Redesigning the interface of a minibinder for ALG13

The target is ALG13, a UDP-N-acetylglucosamine transferase subunit from Cryptococcus neoformans var. neoformans serotype D. Its site is a mostly helical surface that mixes hydrophobic and charged side chains.

Target sequence: MAHPFTLLVTVGSTLFPSLTSHVLLPTFLSLLQSLGVQRLVVQYGRAELKLQDDVKQTLNIDSQGDGIGVWSDNDGDRVRDEKQNGMVVEVMRFTNDFEGLVGKSDAVISHAGSGSILTVLRRAPPIPLLVVPNRSLMDDHQSELADALYKDGYVMVASVEDLEEKVQPFLKIWPSQAKLFPETRKEVFREVVDDLMGYD

Starting 90-residue minibinder: SKKVRDAFMRDVKKEFQKIFDPNLTPIDNLKRFLITDRFKNVLNKHAEKLGPAKAAAIQDLADEVKDSGNGKMDDDDFQTNIAMIAILLK

In silico complex, binder last:
């Protein structure tokens, strides 16, 4: 049995409704399905989910803000039932096991929180990461880490408005191009320690 | 800029060596140093030239070490935070 290709979208405990609303638009869900995503998990944090009616009915969100359903472009006619499975879509406000959630994912789209970025980049084997900074936040220094990691080739960066353009290269091309952070971490750390100790 | 980074790292090294304990490993010495006012003060001294947003990002990574049981962060996680600081300084 093949593991279903799982995309995680995560915003930690922040208010980022523009990201979570965008990835749950029917047109974006259809795009993800067309790109081979079989399971979408959206961890949406403190904001309320604002969903179109067909997505809302599909997810059947409970009183805790959690929901799961099967998304399909086709309305379940016989051709679809024989040839395609729908995409599982799961939403949750928070998780008490973020590391486990990341570990079950094949790709991650994340806000620019350092804790989320670190958790993903620590993974061995590495998991592709696309970072979406919330540039409307007054605390813009979180974008600094994302931009530095982008410049060094560890992550992709996008705005919410760029996601349709970026998600195909992110899922199809980026996994073979990304620099692998676990391979370089020890070398970078050793260089820092050597410098501080006065070694050449 | 390499010049700004080198000036910052020179002051960091100076303050690190003042508290270095030869009875601790280098990683434990660095964990202990990173949560000190010595490190914070050097970072603040250089913040304008490094860039205030960059200095704040570096301080956030140091604060995670402090918040992880007052410097008892797992070694792999700590190495990750140090590597991120180094990437920010490039």
């Amino acid at each position: 049995m093949a593991h279903p290709f799982t995309l995680l979208v995560t915003v930690g405990s922040t208010l980022f409704p523009s990201l979570t609303s965008h990835v749950l638009l029917p047109t974006f869900l259809s795009l993800l399905q067309s790109l081979g995503v079989q399971r979408l998990v959206v961890q949406y944090g403190r904001a309320e989910l604002k969903l179109q009616d067909d997505v809302k009915q599909t997810l059947n969100i409970d009183s805790q803000g959690d929901g799961i359903g099967v998304w399909s472009d086709n309305d379940g006619d016989r051709v679809r039932d024989e040839k395609q499975n729908g995409m599982v879509v799961e939403v949750m406000r928070f998780t008490n096991d973020f590391e486990g959630l990341v570990g079950k994912s094949d790709a991650v789209i994340s806000h620019a929180g350092s804790g989320s970025i670190l958790t993903v980049l620590r993974r061995a084997p590495p998991i592709p990461l696309l970072v979406v900074p919330n540039r409307s936040l007054m605390d813009d220094h979180q974008s600094e880490l994302a931009d530095a990691l982008y410049k060094d080739g560890y992550v992709m960066v996008a705005s919410v408005e760029d996601l349709e353009e970026k998600v195909q290269p992110f899922l199809k091309i980026w996994p073979s191009q990304a620099k692998l952070f676990p391979e370089t971490r020890k070398e970078v750390f050793r260089e820092v320690v050597d410098d501080l100790m006065g070694y050449d | 800029s390499k010049k700004v980074r080198d000036a910052f790292m020179r002051d960091v090294k100076k303050e690190f060596q003042k508290i270095f304990d030869p009875n601790l490993t280098p990683i434990d010495n660095l964990k202990r140093f990173l949560i000190t006012d010595r490190f914070k003060n050097v970072l603040n001294k250089h913040a304008e030239k490094l860039g205030p947003a960059k200095a704040a990002a570096i301080q956030d990574l140091a604060d995670e070490v402090k918040d992880s049981g007052n410097g008892k962060m797992d070694d792999d996680d700590f190495q990750t935070n140090i590597a991120m600081i180094a990437i920010l300084l490039k």

Binder helices 1 and 2 meet the target stretch from F189 to M197, helix 4 faces target S114, H141 and E144, and helix 5 lies across target L118, L145, F181 and R185. Below, residues belong to the binder unless marked as the target's. All structures and effects on binding are computed predictions, not laboratory measurements.

In round 1, upon K13G+A56L+A83T+I87A, the complex is predicted to form about as readily as with the starting design. T83 reaches target Y154, but the shortened A87 loses it, and G13 nearly lets go of target L196. Gains and losses may cancel, and the start remains the running best.

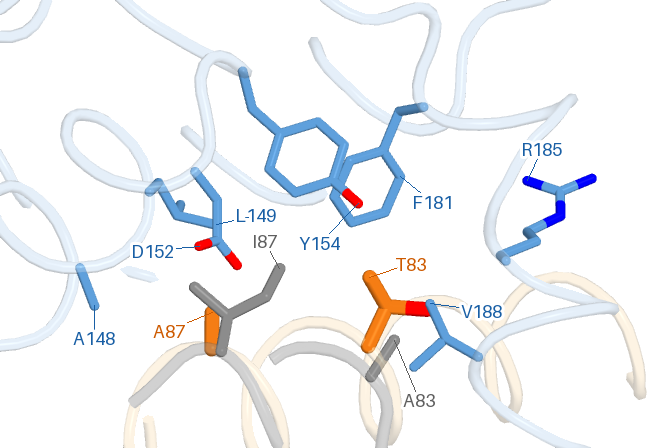
A83T and I87A near target A148, Y154 and F181, with old side chains gray, new ones orange and target residues blue. Throughout, dashed lines are the polar contacts of just the one model drawn; some don't hold up in repeat predictions, and the text doesn't count them.

The A56R+D60E+A83G variant of round 2, set against the running best, is modelled as a roughly equivalent binder and is not kept. R56 forms a salt bridge with target D140, and E60 adds a hydrogen bond to target S114. Glycine at 83, however, gives up packing against target F181, R185 and V188, perhaps offsetting those polar gains.

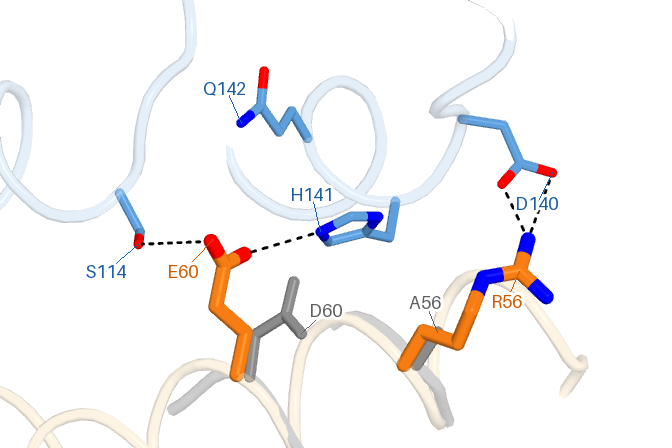
D60E and A56R beside target S114, D140 and H141.

Relative to the running best, F20Y+E64L+N81K+A86L in round 3 hardly alters the predicted association. Y20 reaches target V193 and K81 rests on target L118, while L64 loses glutamate's hydrogen bond to target S114. Both new leucines only graze the surface, so they probably bury little. The starting design stays.

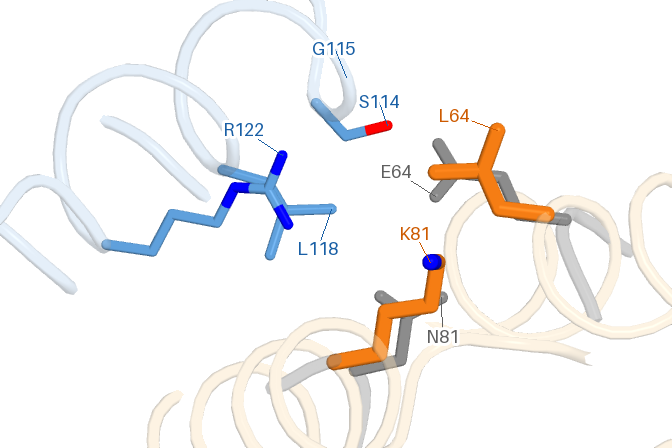
E64L and N81K with target S114, G115, L118 and R122.

In round 4, it would seem that M9Y+K13L+Q79D+T80W leaves predicted affinity lower. W80 trades a hydrogen bond to target R185 for contact with target L118 and L121, and Y9 and L13 also add packing. But the binder shifts, and F16 and F20 lose target M197. The added bulk may not fit the original arrangement, and the set is dropped.

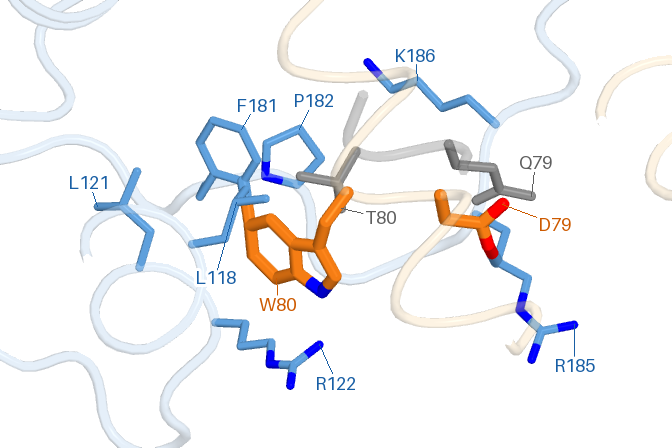
T80W and Q79D among target L118, L121, F181 and R185.

On the prediction for round 5, F33L+A53S+Q79E would make binding stronger. E79 pairs its negative charge with target R185 while staying against target F189. S53 keeps alanine's contacts with target H141 and E144, polar neighbours that may suit a hydroxyl, and L33 has no lasting contact with the target. No single change can be credited, and all three enter the new running best.

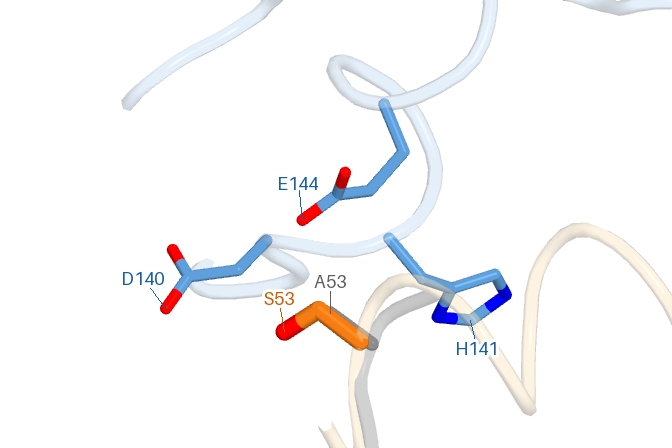
A53S beside target D140, H141 and E144.

Upon K54T+D60L+E79W in round 6, the complex is predicted to form far less readily, and the variant is discarded. The binder cannot be placed reliably, so its new contacts are unknown. Removing both the D60 hydrogen bond to target H141 and the E79 salt bridge to target R185 is a plausible cause.

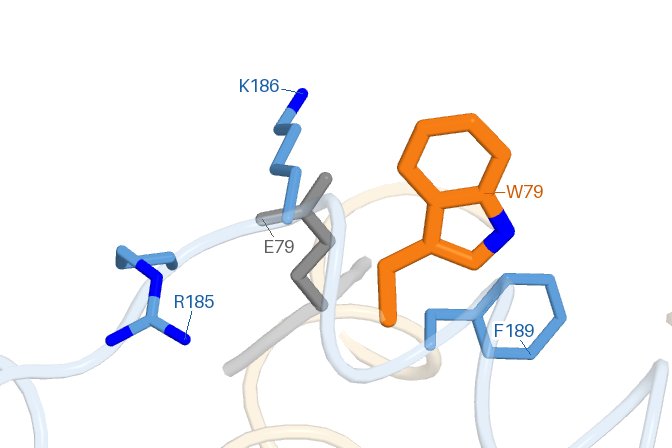
E79W with target R185, K186 and F189.

Round 7's E64L+D74E+E79Q variant, set against the running best, is a far stronger predicted binder. L64 settles against target S114 and G115, where glycine's lack of a side chain may leave room for it, and L61 gains target L145. E74 makes no steady contact, and the restored Q79 gives up the salt bridge. E64L also appeared in round 3 without a net gain, so any benefit may depend on its companions. This becomes the running best.

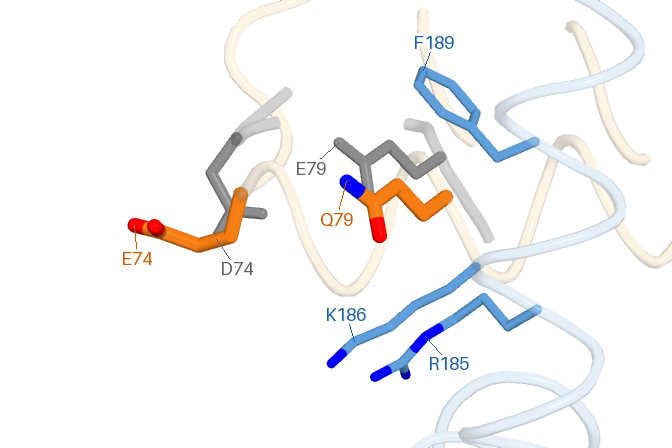
E79Q and D74E, shown with target R185, K186 and F189.

Relative to that design, S53R+D60E+Q79M in round 8 slightly weakens the modelled association and is set aside. R53 gains salt bridges to target D140 and E144, but M79 leaves target R185, and T80 loses its hydrogen bond to that arginine. Surface salt bridges compete with water and may not repay such losses.

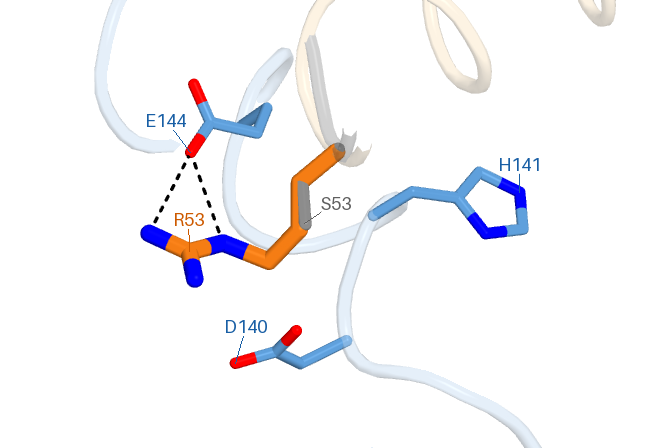
S53R next to target D140, H141 and E144.

It would seem that round 9's F20Y+Q79E+A86L leaves computed affinity about where it was, so the running best stands. Y20 keeps target M197, and L86 gains target V192 as I82 loses it. E79 now pairs with target K186, suggesting that an acid here has neither a fixed partner nor a dependable advantage.

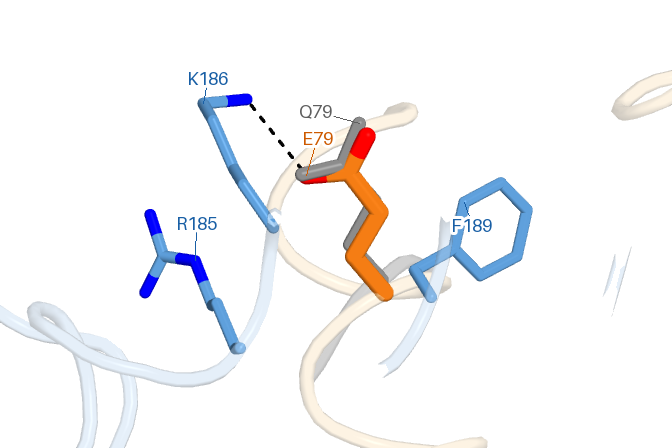
Q79E near target R185, K186 and F189.

In round 10, on this prediction, M9L+A56K+D77S+N81V would make binding slightly stronger. S77 replaces a salt bridge to target R122 with a hydrogen bond, and V81 offers target L118 a nonpolar partner. K56 stays on target H141, while L9 has no steady contact. Nearby, M84 gains target I117 and L121 but loses target L149, so a better hydrophobic fit may contribute. All four changes are carried forward.

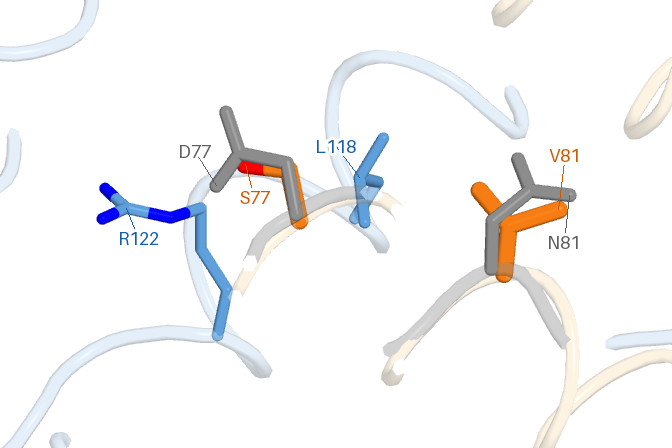
D77S and N81V beside target L118 and R122.

Upon S77D+I87S+K90L in round 11, the complex is expected to form less readily, and the changes are rejected. S87 hydrogen bonds to target D152 but abandons isoleucine's contacts with target L149, Y154 and F181, and L90 forfeits the salt bridge to target D152. Restoring the charge pair between D77 and target R122 apparently cannot compensate.

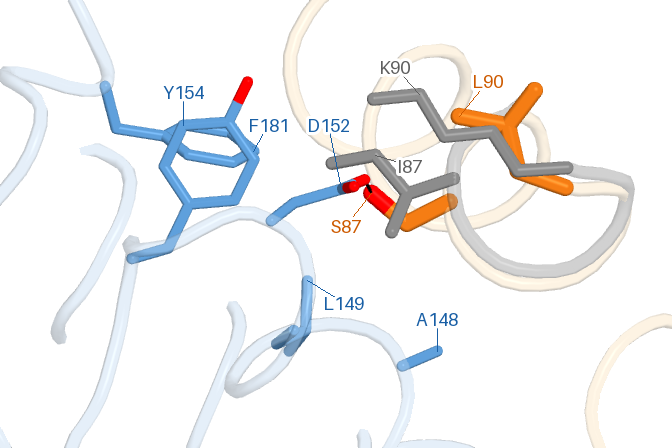
I87S and K90L with target L149, D152, Y154 and F181.

The F16Y+D76E+A83M variant in round 12 is predicted to be about equivalent to the running best, which is retained. Y16 still lies on target L196 and M197, and E76 preserves a salt bridge to target R185. M83 keeps alanine's partners and adds target Y154 and T184, suggesting there is room for a larger side chain but little reward.

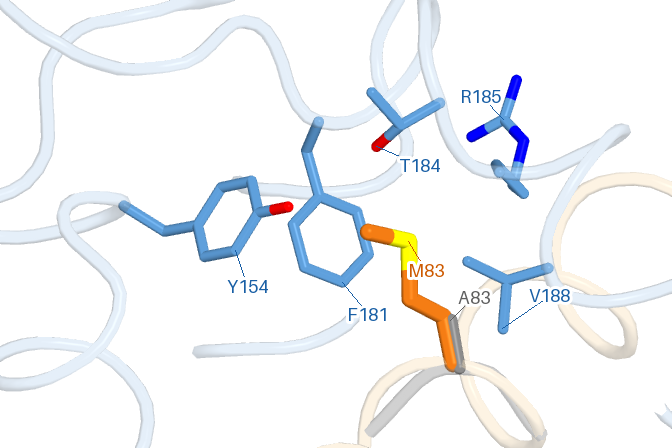
A83M among target Y154, F181, T184 and V188.

Relative to the running best, Q17V+I82S+A83Q in round 13 slightly weakens the predicted association and is not adopted. S82 loses target V192, and Q83 leaves alanine's place against target F181, R185 and V188. Both hydrogen bond to the target backbone instead, probably a poor exchange for nonpolar packing. V17, like the glutamine before it, only brushes target L196.

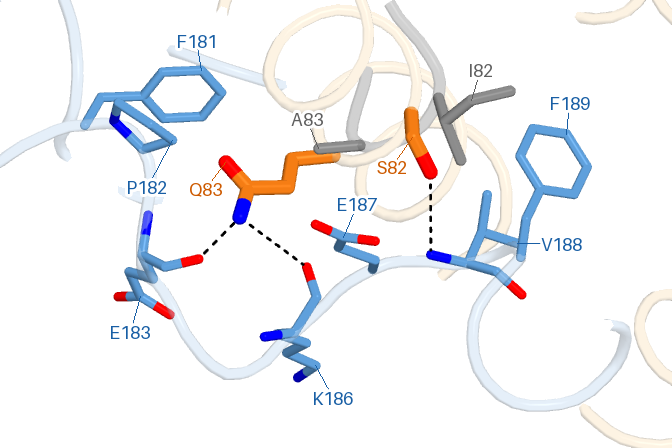
A83Q and I82S near target E183, K186, V188 and F189.

In round 14, it would seem that S53H+K56Y+S77D leaves modelled affinity slightly lower, and the running best holds. H53 hydrogen bonds to target D139 in place of target D140, Y56 stays on target H141, and D77 regains its salt bridge. The cost may be indirect, as D60 switches its hydrogen bond from target H141 to target S114.

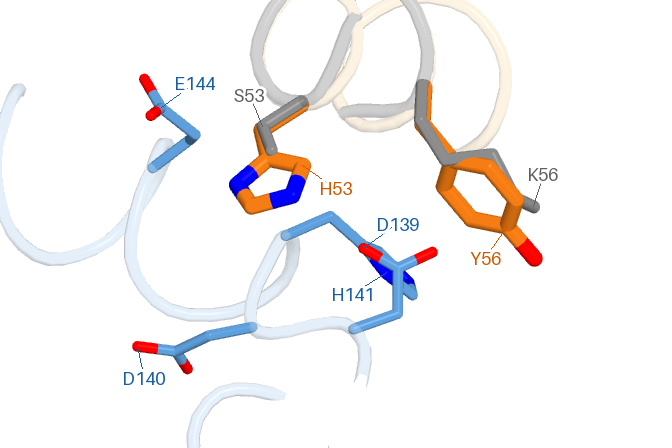
S53H and K56Y beside target D139, D140, H141 and E144.

On the prediction for round 15, V81Y+A83E+K90N would make binding far weaker. Y81 still meets target L118. E83 pairs with target R185 but loses target F181, and N90 breaks the salt bridge to target D152. Placing a charge in a partly nonpolar spot while removing a charge pair could be costly, though the contacts do not fully explain so large a drop. None is kept.

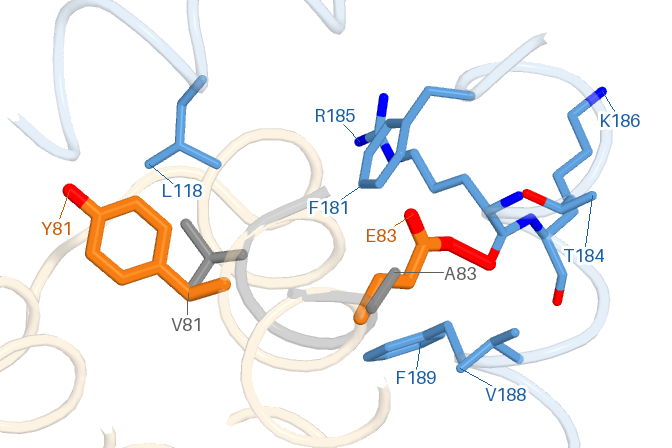
A83E and V81Y with target L118, F181, R185 and V188.

Upon F16Y+L30V+A83Y in round 16, the modelled complex forms about as readily, leaving the running best in place. Y16 and V30 both hold on to target L196. Y83 retains alanine's contacts and hydrogen bonds to target Y154, while D76 loses its salt bridge to target R185. Again, bulk at 83 appears tolerated.

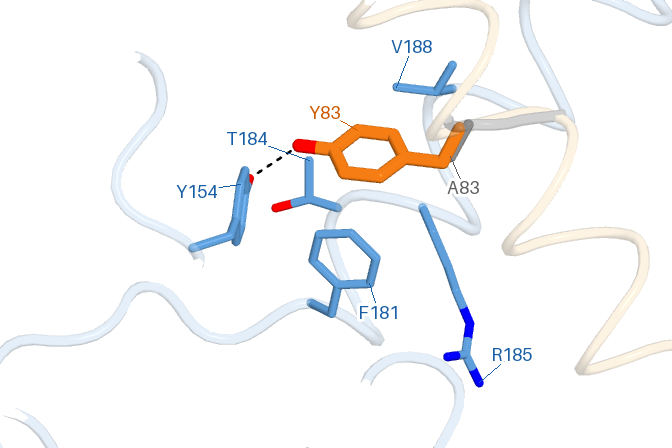
A83Y among target Y154, F181, R185 and V188.

Round 17's L30V+A57T+D60H variant, set against the running best, is a weaker predicted binder and is dropped. V30 moves from target L196 to target F189, T57 gains target E144 and L145, and H60 still hydrogen bonds to target H141. These contacts do not explain the decline. Since L30V was tolerated in round 16, the helix 4 changes are the likelier cause.

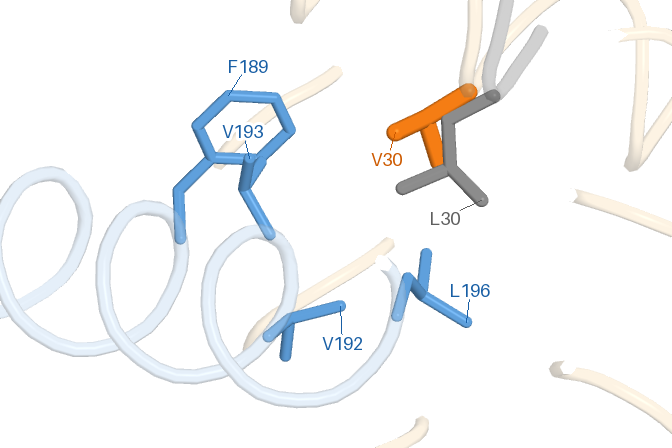
L30V near target F189, V192, V193 and L196.

Relative to the running best, S53R+I82M+I87M in round 18 slightly weakens the computed association and is not retained. R53 exchanges a hydrogen bond to target D140 for a salt bridge to target E144. M82 loses target V192, and M87 loses target A148 and L149. Flexible methionine may fill these places less well than branched isoleucine.

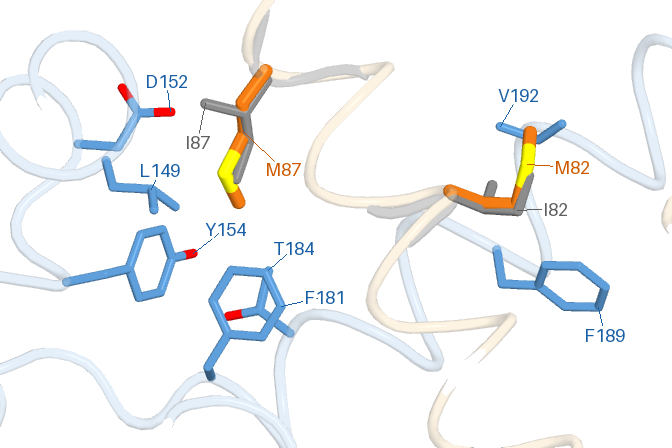
I87M and I82M with target L149, Y154, F181, F189 and V192.

The overall best is the round 10 design, M9L+F33L+A53S+A56K+E64L+D74E+D77S+N81V. It is predicted to bind far better than the start, with a confidently modelled interface.

Final sequence: SKKVRDAFLRDVKKEFQKIFDPNLTPIDNLKRLLITDRFKNVLNKHAEKLGPSKAKAIQDLADLVKDSGNGKMEDDSFQTVIAMIAILLK

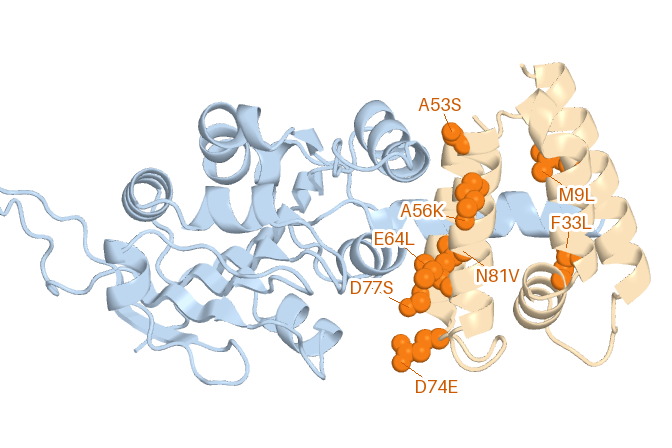
The final complex, with the target pale blue, the binder pale orange and side chains that differ from the start as orange spheres.

Against this target, the predictions favor a hydrophobic face on helix 5: F78 and I82 on target F189, V81 and M84 on target L118, I87 on target L149, Y154 and F181, and L88 on target L145. L64 extends that face to target S114 and G115, while aromatic residues at 16 and 20 cover target M197. Alanine suffices at 83, although methionine and tyrosine appear tolerated.

Around this core, they favor polar partners: a small serine at 53 by target D140, D60 for target H141, E74 and S77 for target R122, D76, Q79 and T80 for target R185, and K90 for target D152. Because the changes came in groups, these individual preferences are inferences. The sets that fared worse suggest avoiding serine or methionine at 82 and 87, glutamate or glutamine at 83, tryptophan at 79 or 80, large residues at 53, and loss of the acid at 60 or the lysine at 90.